# Editing a nanobody against a DUF7718 domain-containing protein

The target was a DUF7718 domain-containing protein from Halobacteria.

Target sequence: MERFDSSDLGDYRGDTYLLVGFVEPDPHEYDEFDPAEDAVNYGWTLVQKAESPLDENVEIARMDTRHGQPHLDKEYLPRGTNEERKIFLEDGYSFERMRDYLLENWQKFADLHIHYNE

Starting nanobody, numbered sequentially along the chain: QVQLVESGGGLVQAGGSLRLSCAASGRTFIIVWTGWFRQAPGKERESVAAIDDSGSYTHYADSVKGRFTISRDNSKNTVYLQMNSLKPEDTAVYYCAAKDVFGRGGFEGFDYWGQGTQVTVSS

The predicted pose of the binder on its target:
Amino acid sequence: MERFDSSDLGDYRGDTYLLVGFVEPDPHEYDEFDPAEDAVNYGWTLVQKAESPLDENVEIARMDTRHGQPHLDKEYLPRGTNEERKIFLEDGYSFERMRDYLLENWQKFADLHIHYNE
Amino acid sequence: QVQLVESGGGLVQAGGSLRLSCAASGRTFIIVWTGWFRQAPGKERESVAAIDDSGSYTHYADSVKGRFTISRDNSKNTVYLQMNSLKPEDTAVYYCAAKDVFGRGGFEGFDYWGQGTQVTVSS
Repeated sequence: MERFDSSDLGDYRGDTYLLVGFVEPDPHEYDEFDPAEDAVNYGWTLVQKAESPLDENVEIARMDTRHGQPHLDKEYLPRGTNEERKIFLEDGYSFERMRDYLLENWQKFADLHIHYNE
Repeated sequence: QVQLVESGGGLVQAGGSLRLSCAASGRTFIIVWTGWFRQAPGKERESVAAIDDSGSYTHYADSVKGRFTISRDNSKNTVYLQMNSLKPEDTAVYYCAAKDVFGRGGFEGFDYWGQGTQVTVSS
């Protein structure tokens, strides 16, 4: 999937966060790309930004439509955690609705990330 | 696709100053780090300075701390390197480079590069 949009969420508890939107097909091949009309798949990822160019950004939560159904991936869970990492969501989650959900809840996900990675 | 274009290089006497510019175009919203690297003849390319997309975080090589300042103007998608107190050892081709949001750790994660601009510091 190709990156389409991003929002700087700002600082929270000593870290900085970013929300990155992505779509299929590649929006660059269009004069005007409308996710509601043109996207076959889409999603958003919540990212904790690296504070050094030597480090990677860390995905902490993702919502997307891949695999035929909207879902939330709990990237904040460490590997080997016994909790379900993927939650399937109701049909009707649009590109904008996924963004709005993550915008509304990003500090909760940041808290979970901090908790599980203390 | 991201394009980076450097400008501001040239010939300057030791102790002088230059300001390099890096103008970014294309899908610039994917960039999270922009930096300057340099390569002198017969040497490996080295990092000089880097700044994140918000301007909140910077990184400098020890050899340039206190002399060079990286900054950005988000309205122009442009990153600047102010180089003061230049020394002959600063002579190199200077490259602008950028790392996208999913770039690997380390300086190897900078995947977008400009063509370079020559800086020559005479004694």

The structures and binding effects described here, however plausible, were predicted rather than measured.

## Candidate 1: Trp33→Thr/Lys99→Phe

With Trp33→Thr/Lys99→Phe, the binder was predicted to bind less avidly than the starting design, which remained the current lead. Trp33 in the binder's CDR1 loop had rested against target Glu51, Ser52 and Pro53, while Lys99 in CDR3 had hydrogen-bonded to the backbone of that proline.

The candidate could not be placed reliably on the target. Threonine offers much less surface than tryptophan, and a phenylalanine side chain cannot donate lysine's hydrogen bond, so either edit could have been responsible.

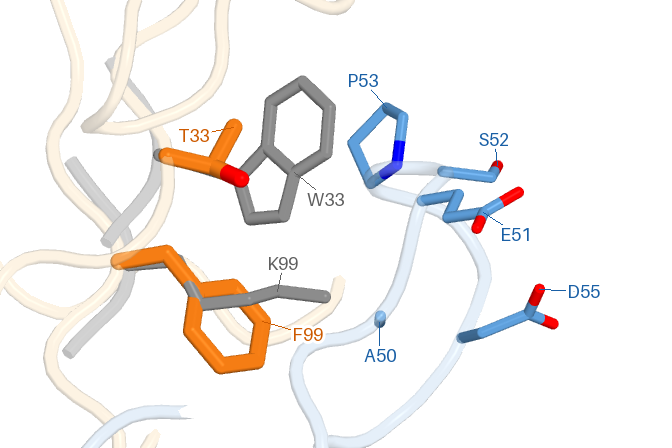
Trp33→Thr/Lys99→Phe laid onto the earlier pose near target Glu51, Ser52 and Pro53, with old side chains gray, new ones orange and target residues blue. In every panel, a dashed line is a polar contact in that particular model; the text follows the consensus of the predictions, so the two can differ.

## Candidate 2: Arg104→Lys

When Arg104→Lys was modeled, the complex was essentially unaffected, and the edit was not kept. The CDR3 arginine only grazed target Glu56, as did the lysine. Exchanging one positive side chain for another at the rim of the interface apparently mattered little.

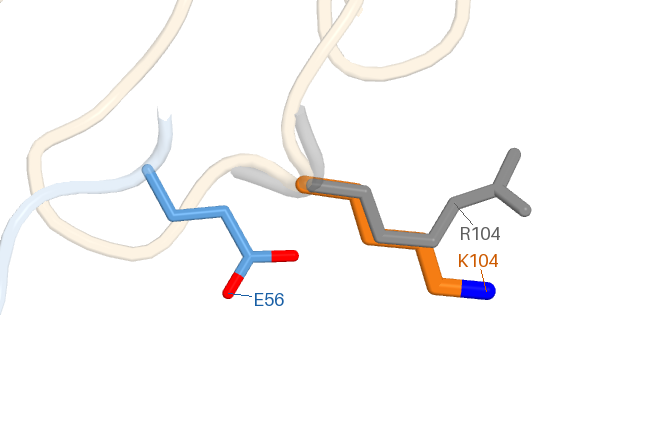
Arg104→Lys beside target Glu56.

## Candidate 3: Trp33→Leu/Tyr57→Arg

Following Trp33→Leu/Tyr57→Arg, predicted binding was greatly reduced, and the current lead stood. Binder Trp33 had covered target Glu51 to Pro53, and Tyr57 in CDR2 had both leaned on and hydrogen-bonded to target Glu51.

No dependable pose emerged. Arginine might seem a natural partner for glutamate, but the pair removed two aromatic side chains from the same target loop. Lost packing was a plausible cause, although the two effects could not be separated.

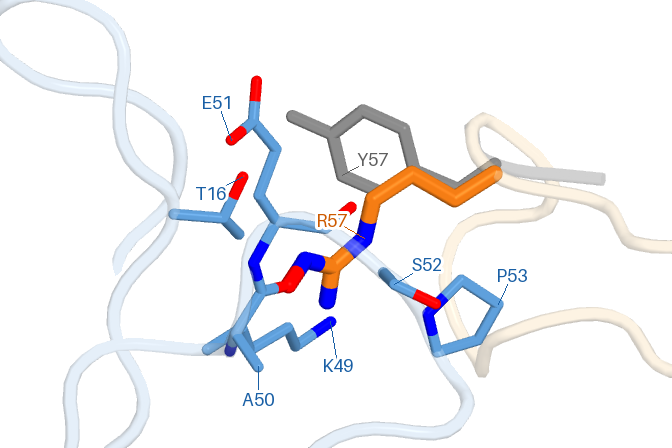
Tyr57→Arg near target Thr16 and the stretch from Lys49 to Pro53.

## Candidate 4: Gly105→Arg/Gly106→Tyr

Once Gly105→Arg/Gly106→Tyr was introduced, the nanobody became a far weaker binder in the model, and both edits were discarded. These CDR3 glycines had made hydrogen bonds through their backbones, Gly105 to target Glu56 and Gly106 to the backbone of target Leu54.

The new binding arrangement was uncertain. Glycine permits tight turns and close approaches, so bulky replacements may have reshaped the loop or held it away from its partners.

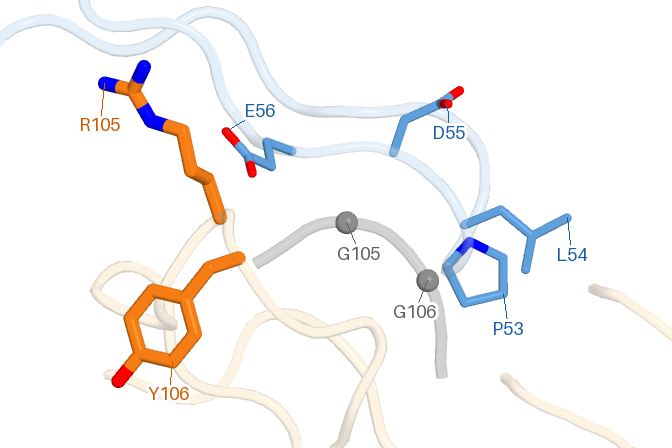
Gly105→Arg/Gly106→Tyr laid onto the earlier pose beside target Pro53, Leu54, Asp55 and Glu56.

## Candidate 5: Asp53→Ser

With Asp53→Ser, the binder was expected to bind more avidly, and this candidate became the current lead. The CDR2 aspartate had formed a salt bridge with target Lys49, and serine made a hydrogen bond to it instead. Binder Tyr57 also gained packing against target Thr16.

A salt bridge is not automatically the better contact, because stripping water from a charged group is costly. A small, neutral hydroxyl may have engaged the lysine more cheaply.

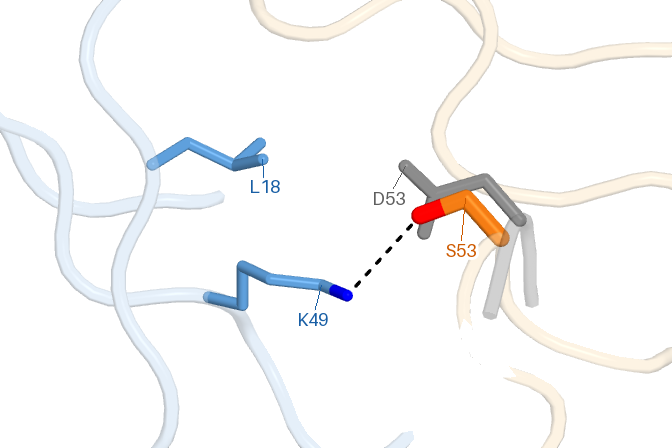
Asp53→Ser near target Leu18 and Lys49.

## Candidate 6: Tyr57→Gln

When Tyr57→Gln was modeled, the complex was destabilized, so tyrosine stayed. It had lain against target Thr16 and Glu51 and hydrogen-bonded to the latter, whereas glutamine kept only the packing against Glu51. The broad, rigid ring probably spanned the two target residues in a way that a flexible amide side chain could not.

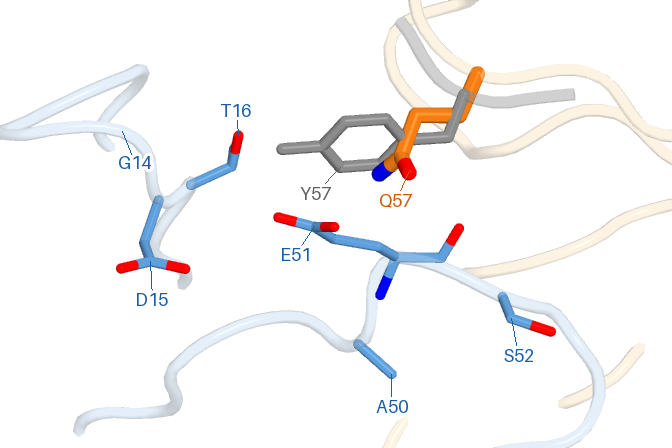
Tyr57→Gln near target Thr16, Ala50 and Glu51.

## Candidate 7: Trp33→Ser/Val101→Tyr

Following Trp33→Ser/Val101→Tyr, computed binding was sharply reduced, and neither edit was kept. Val101 in CDR3 had sat on the hydrophobic target strand residues Leu18 and Val20, with its backbone bonded to target Asn57.

The model found no convincing placement. Serine could hardly replace the cover that Trp33 gave target Glu51 to Pro53, and tyrosine may have been too large for the valine's site, but neither explanation was isolated here.

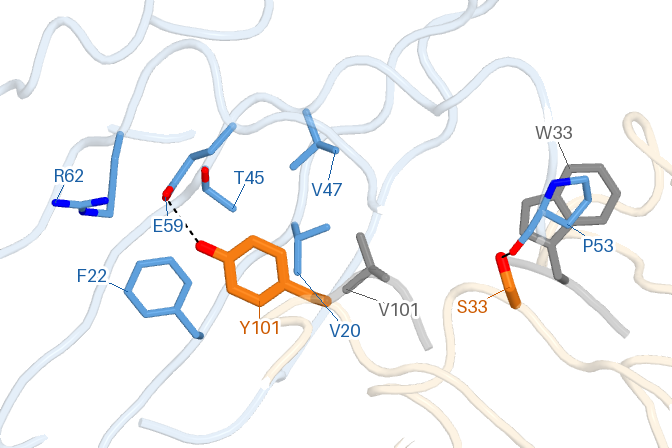
Trp33→Ser/Val101→Tyr with target residues including Val20, Thr45, Val47 and Pro53.

## Candidate 8: Trp33→Phe

Once Trp33→Phe was introduced, the nanobody was predicted to be a much weaker binder, and the current lead kept its tryptophan. The packing against target Glu51, Ser52 and Pro53 gave way to an unreliable pose.

This edit tested position 33 alone, and even another aromatic residue did not suffice. The target loop seemed to need the size or shape of the indole ring, consistent with the earlier pairs containing threonine, leucine or serine.

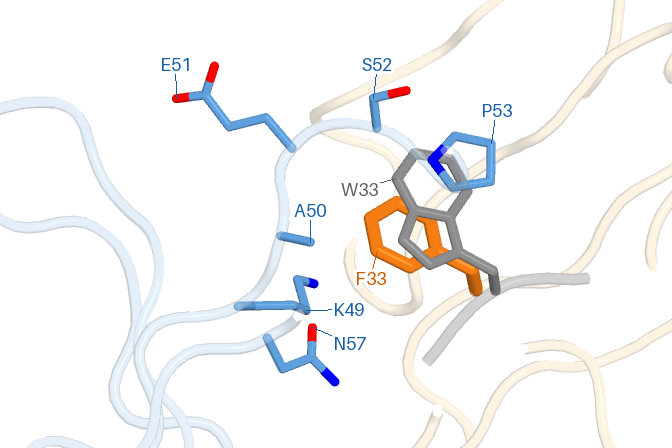
Trp33→Phe beside target Lys49 to Pro53 and Asn57.

## Candidate 9: Arg27→Lys/Ile30→Gly

With Arg27→Lys/Ile30→Gly, the binder was predicted to bind more avidly, and both CDR1 edits joined Ser53 in the current lead. Lysine preserved arginine's salt bridge to target Glu2 and its packing on target His28, though not the hydrogen bond to that histidine. Its backbone bonded to target Arg3.

Position 30 gave up packing against target Arg3 and took over a backbone hydrogen bond to target Ser6 from binder Phe29, which now bonded to Arg3 instead of packing on it. Binder Ser53 gained a hydrogen bond to target Asp8, and binder Asp100 settled against Arg3. Removing the isoleucine side chain may have let CDR1 lie differently along the target strand, although this pair alone could not assign the credit.

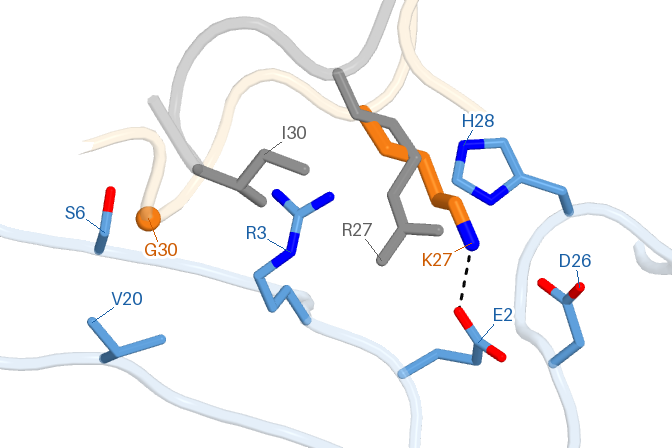
Arg27→Lys/Ile30→Gly near target Glu2, Arg3, Ser6 and His28.

## Candidate 10: Arg104→Lys

When Arg104→Lys was modeled on the current lead, the complex was again about as stable as before, and arginine was retained. Both side chains merely brushed target Glu56, suggesting that this position had stayed peripheral despite the changes in the other loops.

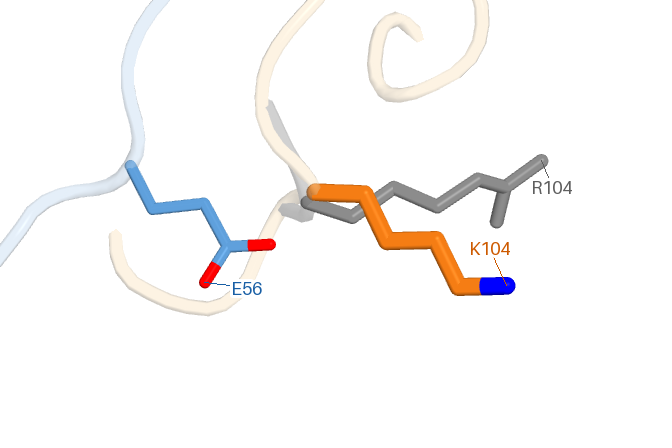
Arg104→Lys next to target Glu56.

## Candidate 11: Gly30→Gln

Following Gly30→Gln, predicted binding was greatly reduced, so glycine stayed. Glutamine leaned on target Arg3, as isoleucine had, and the backbone bond to target Ser6 passed back to binder Phe29. Binder Lys27 and Phe29 lost their backbone bonds to Arg3, and Ser53 lost its bond to target Asp8.

A new hydrogen bond from binder Tyr57 to target Thr16 did not compensate. This reversal suggested that the favored CDR1 arrangement depended on having no bulk at position 30.

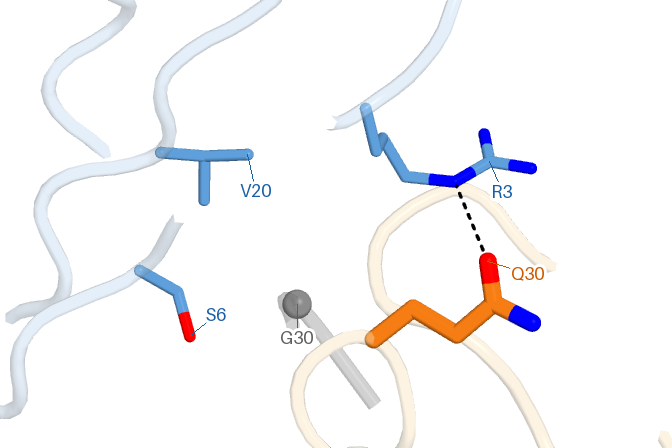
Gly30→Gln near target Arg3, Ser6 and Val20.

## Candidate 12: His59→Gly

Once His59→Gly was introduced, the modeled nanobody became a weaker binder, and the edit was dropped. The CDR2 histidine had pressed against target Pro53, whereas glycine made no lasting contact. The backbone hydrogen bond between binder Gly106 and that proline also disappeared, so the histidine probably helped to seat the target loop against CDR3.

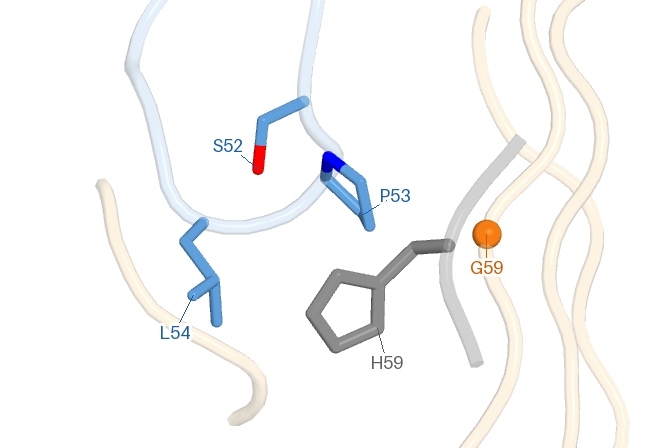
His59→Gly beside target Ser52, Pro53 and Leu54.

## Candidate 13: Phe29→Ala

With Phe29→Ala, the binder was expected to hold the target more avidly, and the edit entered the current lead. Alanine kept the backbone hydrogen bond to target Arg3 and the packing on target Asp5, but lost contact with target Phe4.

The contacts did not explain the gain. One possibility was that the large ring cost more to accommodate than its packing returned.

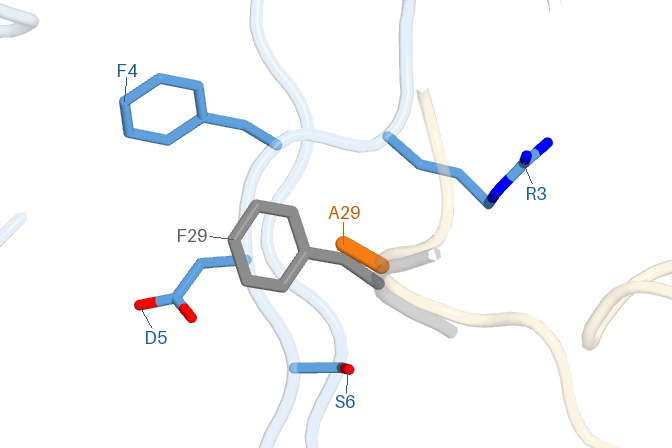
Phe29→Ala along target Arg3, Phe4, Asp5 and Ser6.

## Candidate 14: Phe110→Tyr

When Phe110→Tyr was modeled, the complex's stability was little changed, and the current lead stood. The CDR3 phenylalanine had packed against target Pro53, which tyrosine only skimmed. Binder Phe107 also lost its contact with that proline while binder Ala50 gained one, so the rearrangements may have roughly balanced.

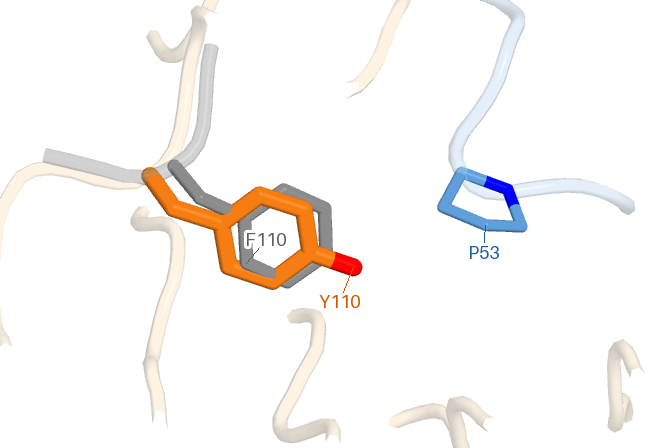
Phe110→Tyr beside target Pro53.

## Candidate 15: Ala29→Ser/Gly30→Leu

Following Ala29→Ser/Gly30→Leu, computed binding was much reduced, and both edits were rejected. The original residues had supplied backbone bonds to target Arg3 and Ser6 and packing on target Asp5, but the candidate had no trustworthy pose. Leucine probably crowded position 30, in line with the glutamine result, though serine could also have contributed.

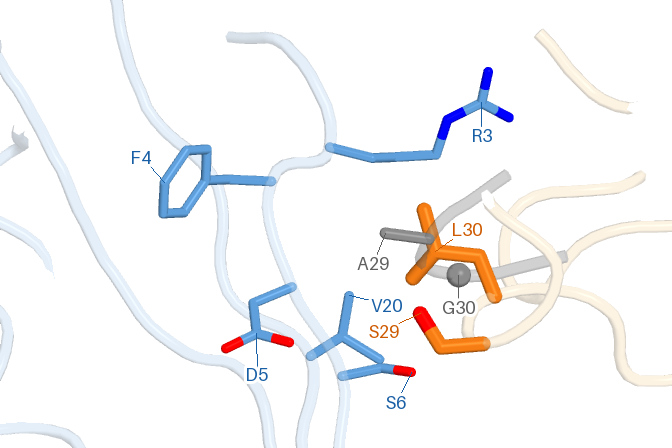
Ala29→Ser/Gly30→Leu near target Arg3 to Ser6 and Val20.

## Candidate 16: Ser53→Lys

Once Ser53→Lys was introduced, the nanobody was predicted to be a far weaker binder, so serine remained. It had hydrogen-bonded to target Asp8 and Lys49, whereas lysine reached target Ser6 instead. CDR1 shifted too: binder Lys27 and Ala29 lost their backbone bonds to target Arg3, and the bond to Ser6 moved from Gly30 to Ala29.

The long, positive side chain may have been repelled by target Lys49 and disturbed the neighboring binder loop. Between opposite target charges, small neutral serine outperformed both aspartate and lysine.

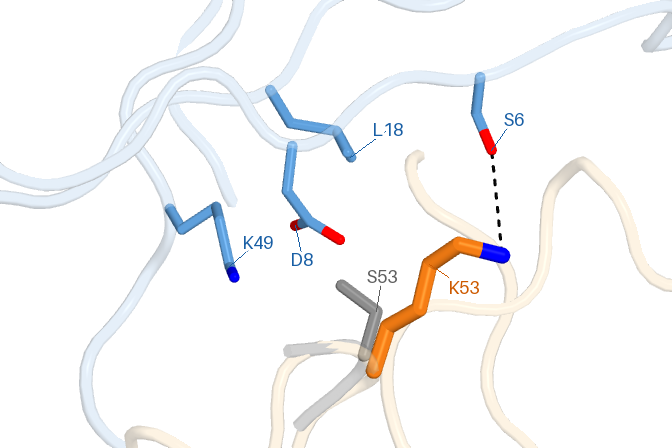
Ser53→Lys among target Ser6, Asp8, Leu18 and Lys49.

## The final design

The best design was candidate 13, carrying Arg27→Lys/Phe29→Ala/Ile30→Gly/Asp53→Ser. It was predicted to bind far better than the starting nanobody, and its interface was modeled with confidence.

Final sequence: QVQLVESGGGLVQAGGSLRLSCAASGKTAGIVWTGWFRQAPGKERESVAAIDSSGSYTHYADSVKGRFTISRDNSKNTVYLQMNSLKPEDTAVYYCAAKDVFGRGGFEGFDYWGQGTQVTVSS

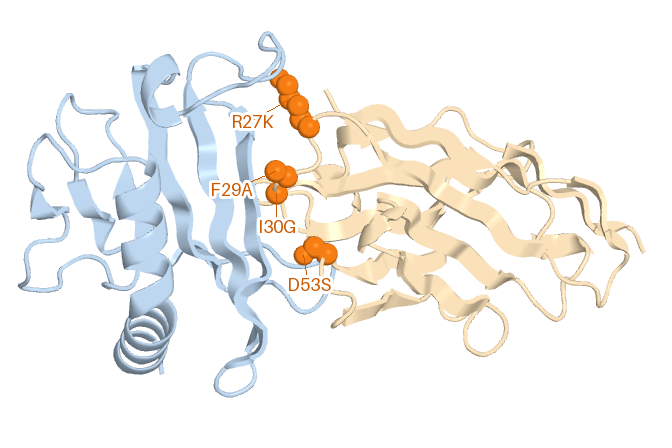
The whole final complex, with the target pale blue, the binder pale orange and side chains that differ from the start as orange spheres.

## What this target wants from a binder

Along the target strand from Glu2 to Ser6, the predictions favored a slim CDR1 that bonded through its backbone, with alanine at 29 and glycine at 30. Binder Lys27 supplied a positive charge beside target Glu2 and Asp26. Between target Asp8 and Lys49, the preference was for a small, neutral hydrogen-bonding residue at binder position 53.

Around the target loop from Glu51 to Leu54, the predictions favored rings on the binder: Trp33 above all, supported by Tyr57 and His59. Binder Lys99, Gly105 and Gly106 added hydrogen bonds, and Val101 met the hydrophobic patch of target Leu18, Val20 and Val47. These four seemed worth preserving, although they were changed only in paired edits. Conservative swaps at binder positions 104 and 110 made little difference.

The changes to avoid, according to the predictions, were bulk at 30 or across 105 and 106, a charge at 53, any of the tested replacements for Trp33, and loss of the rings at 57 and 59.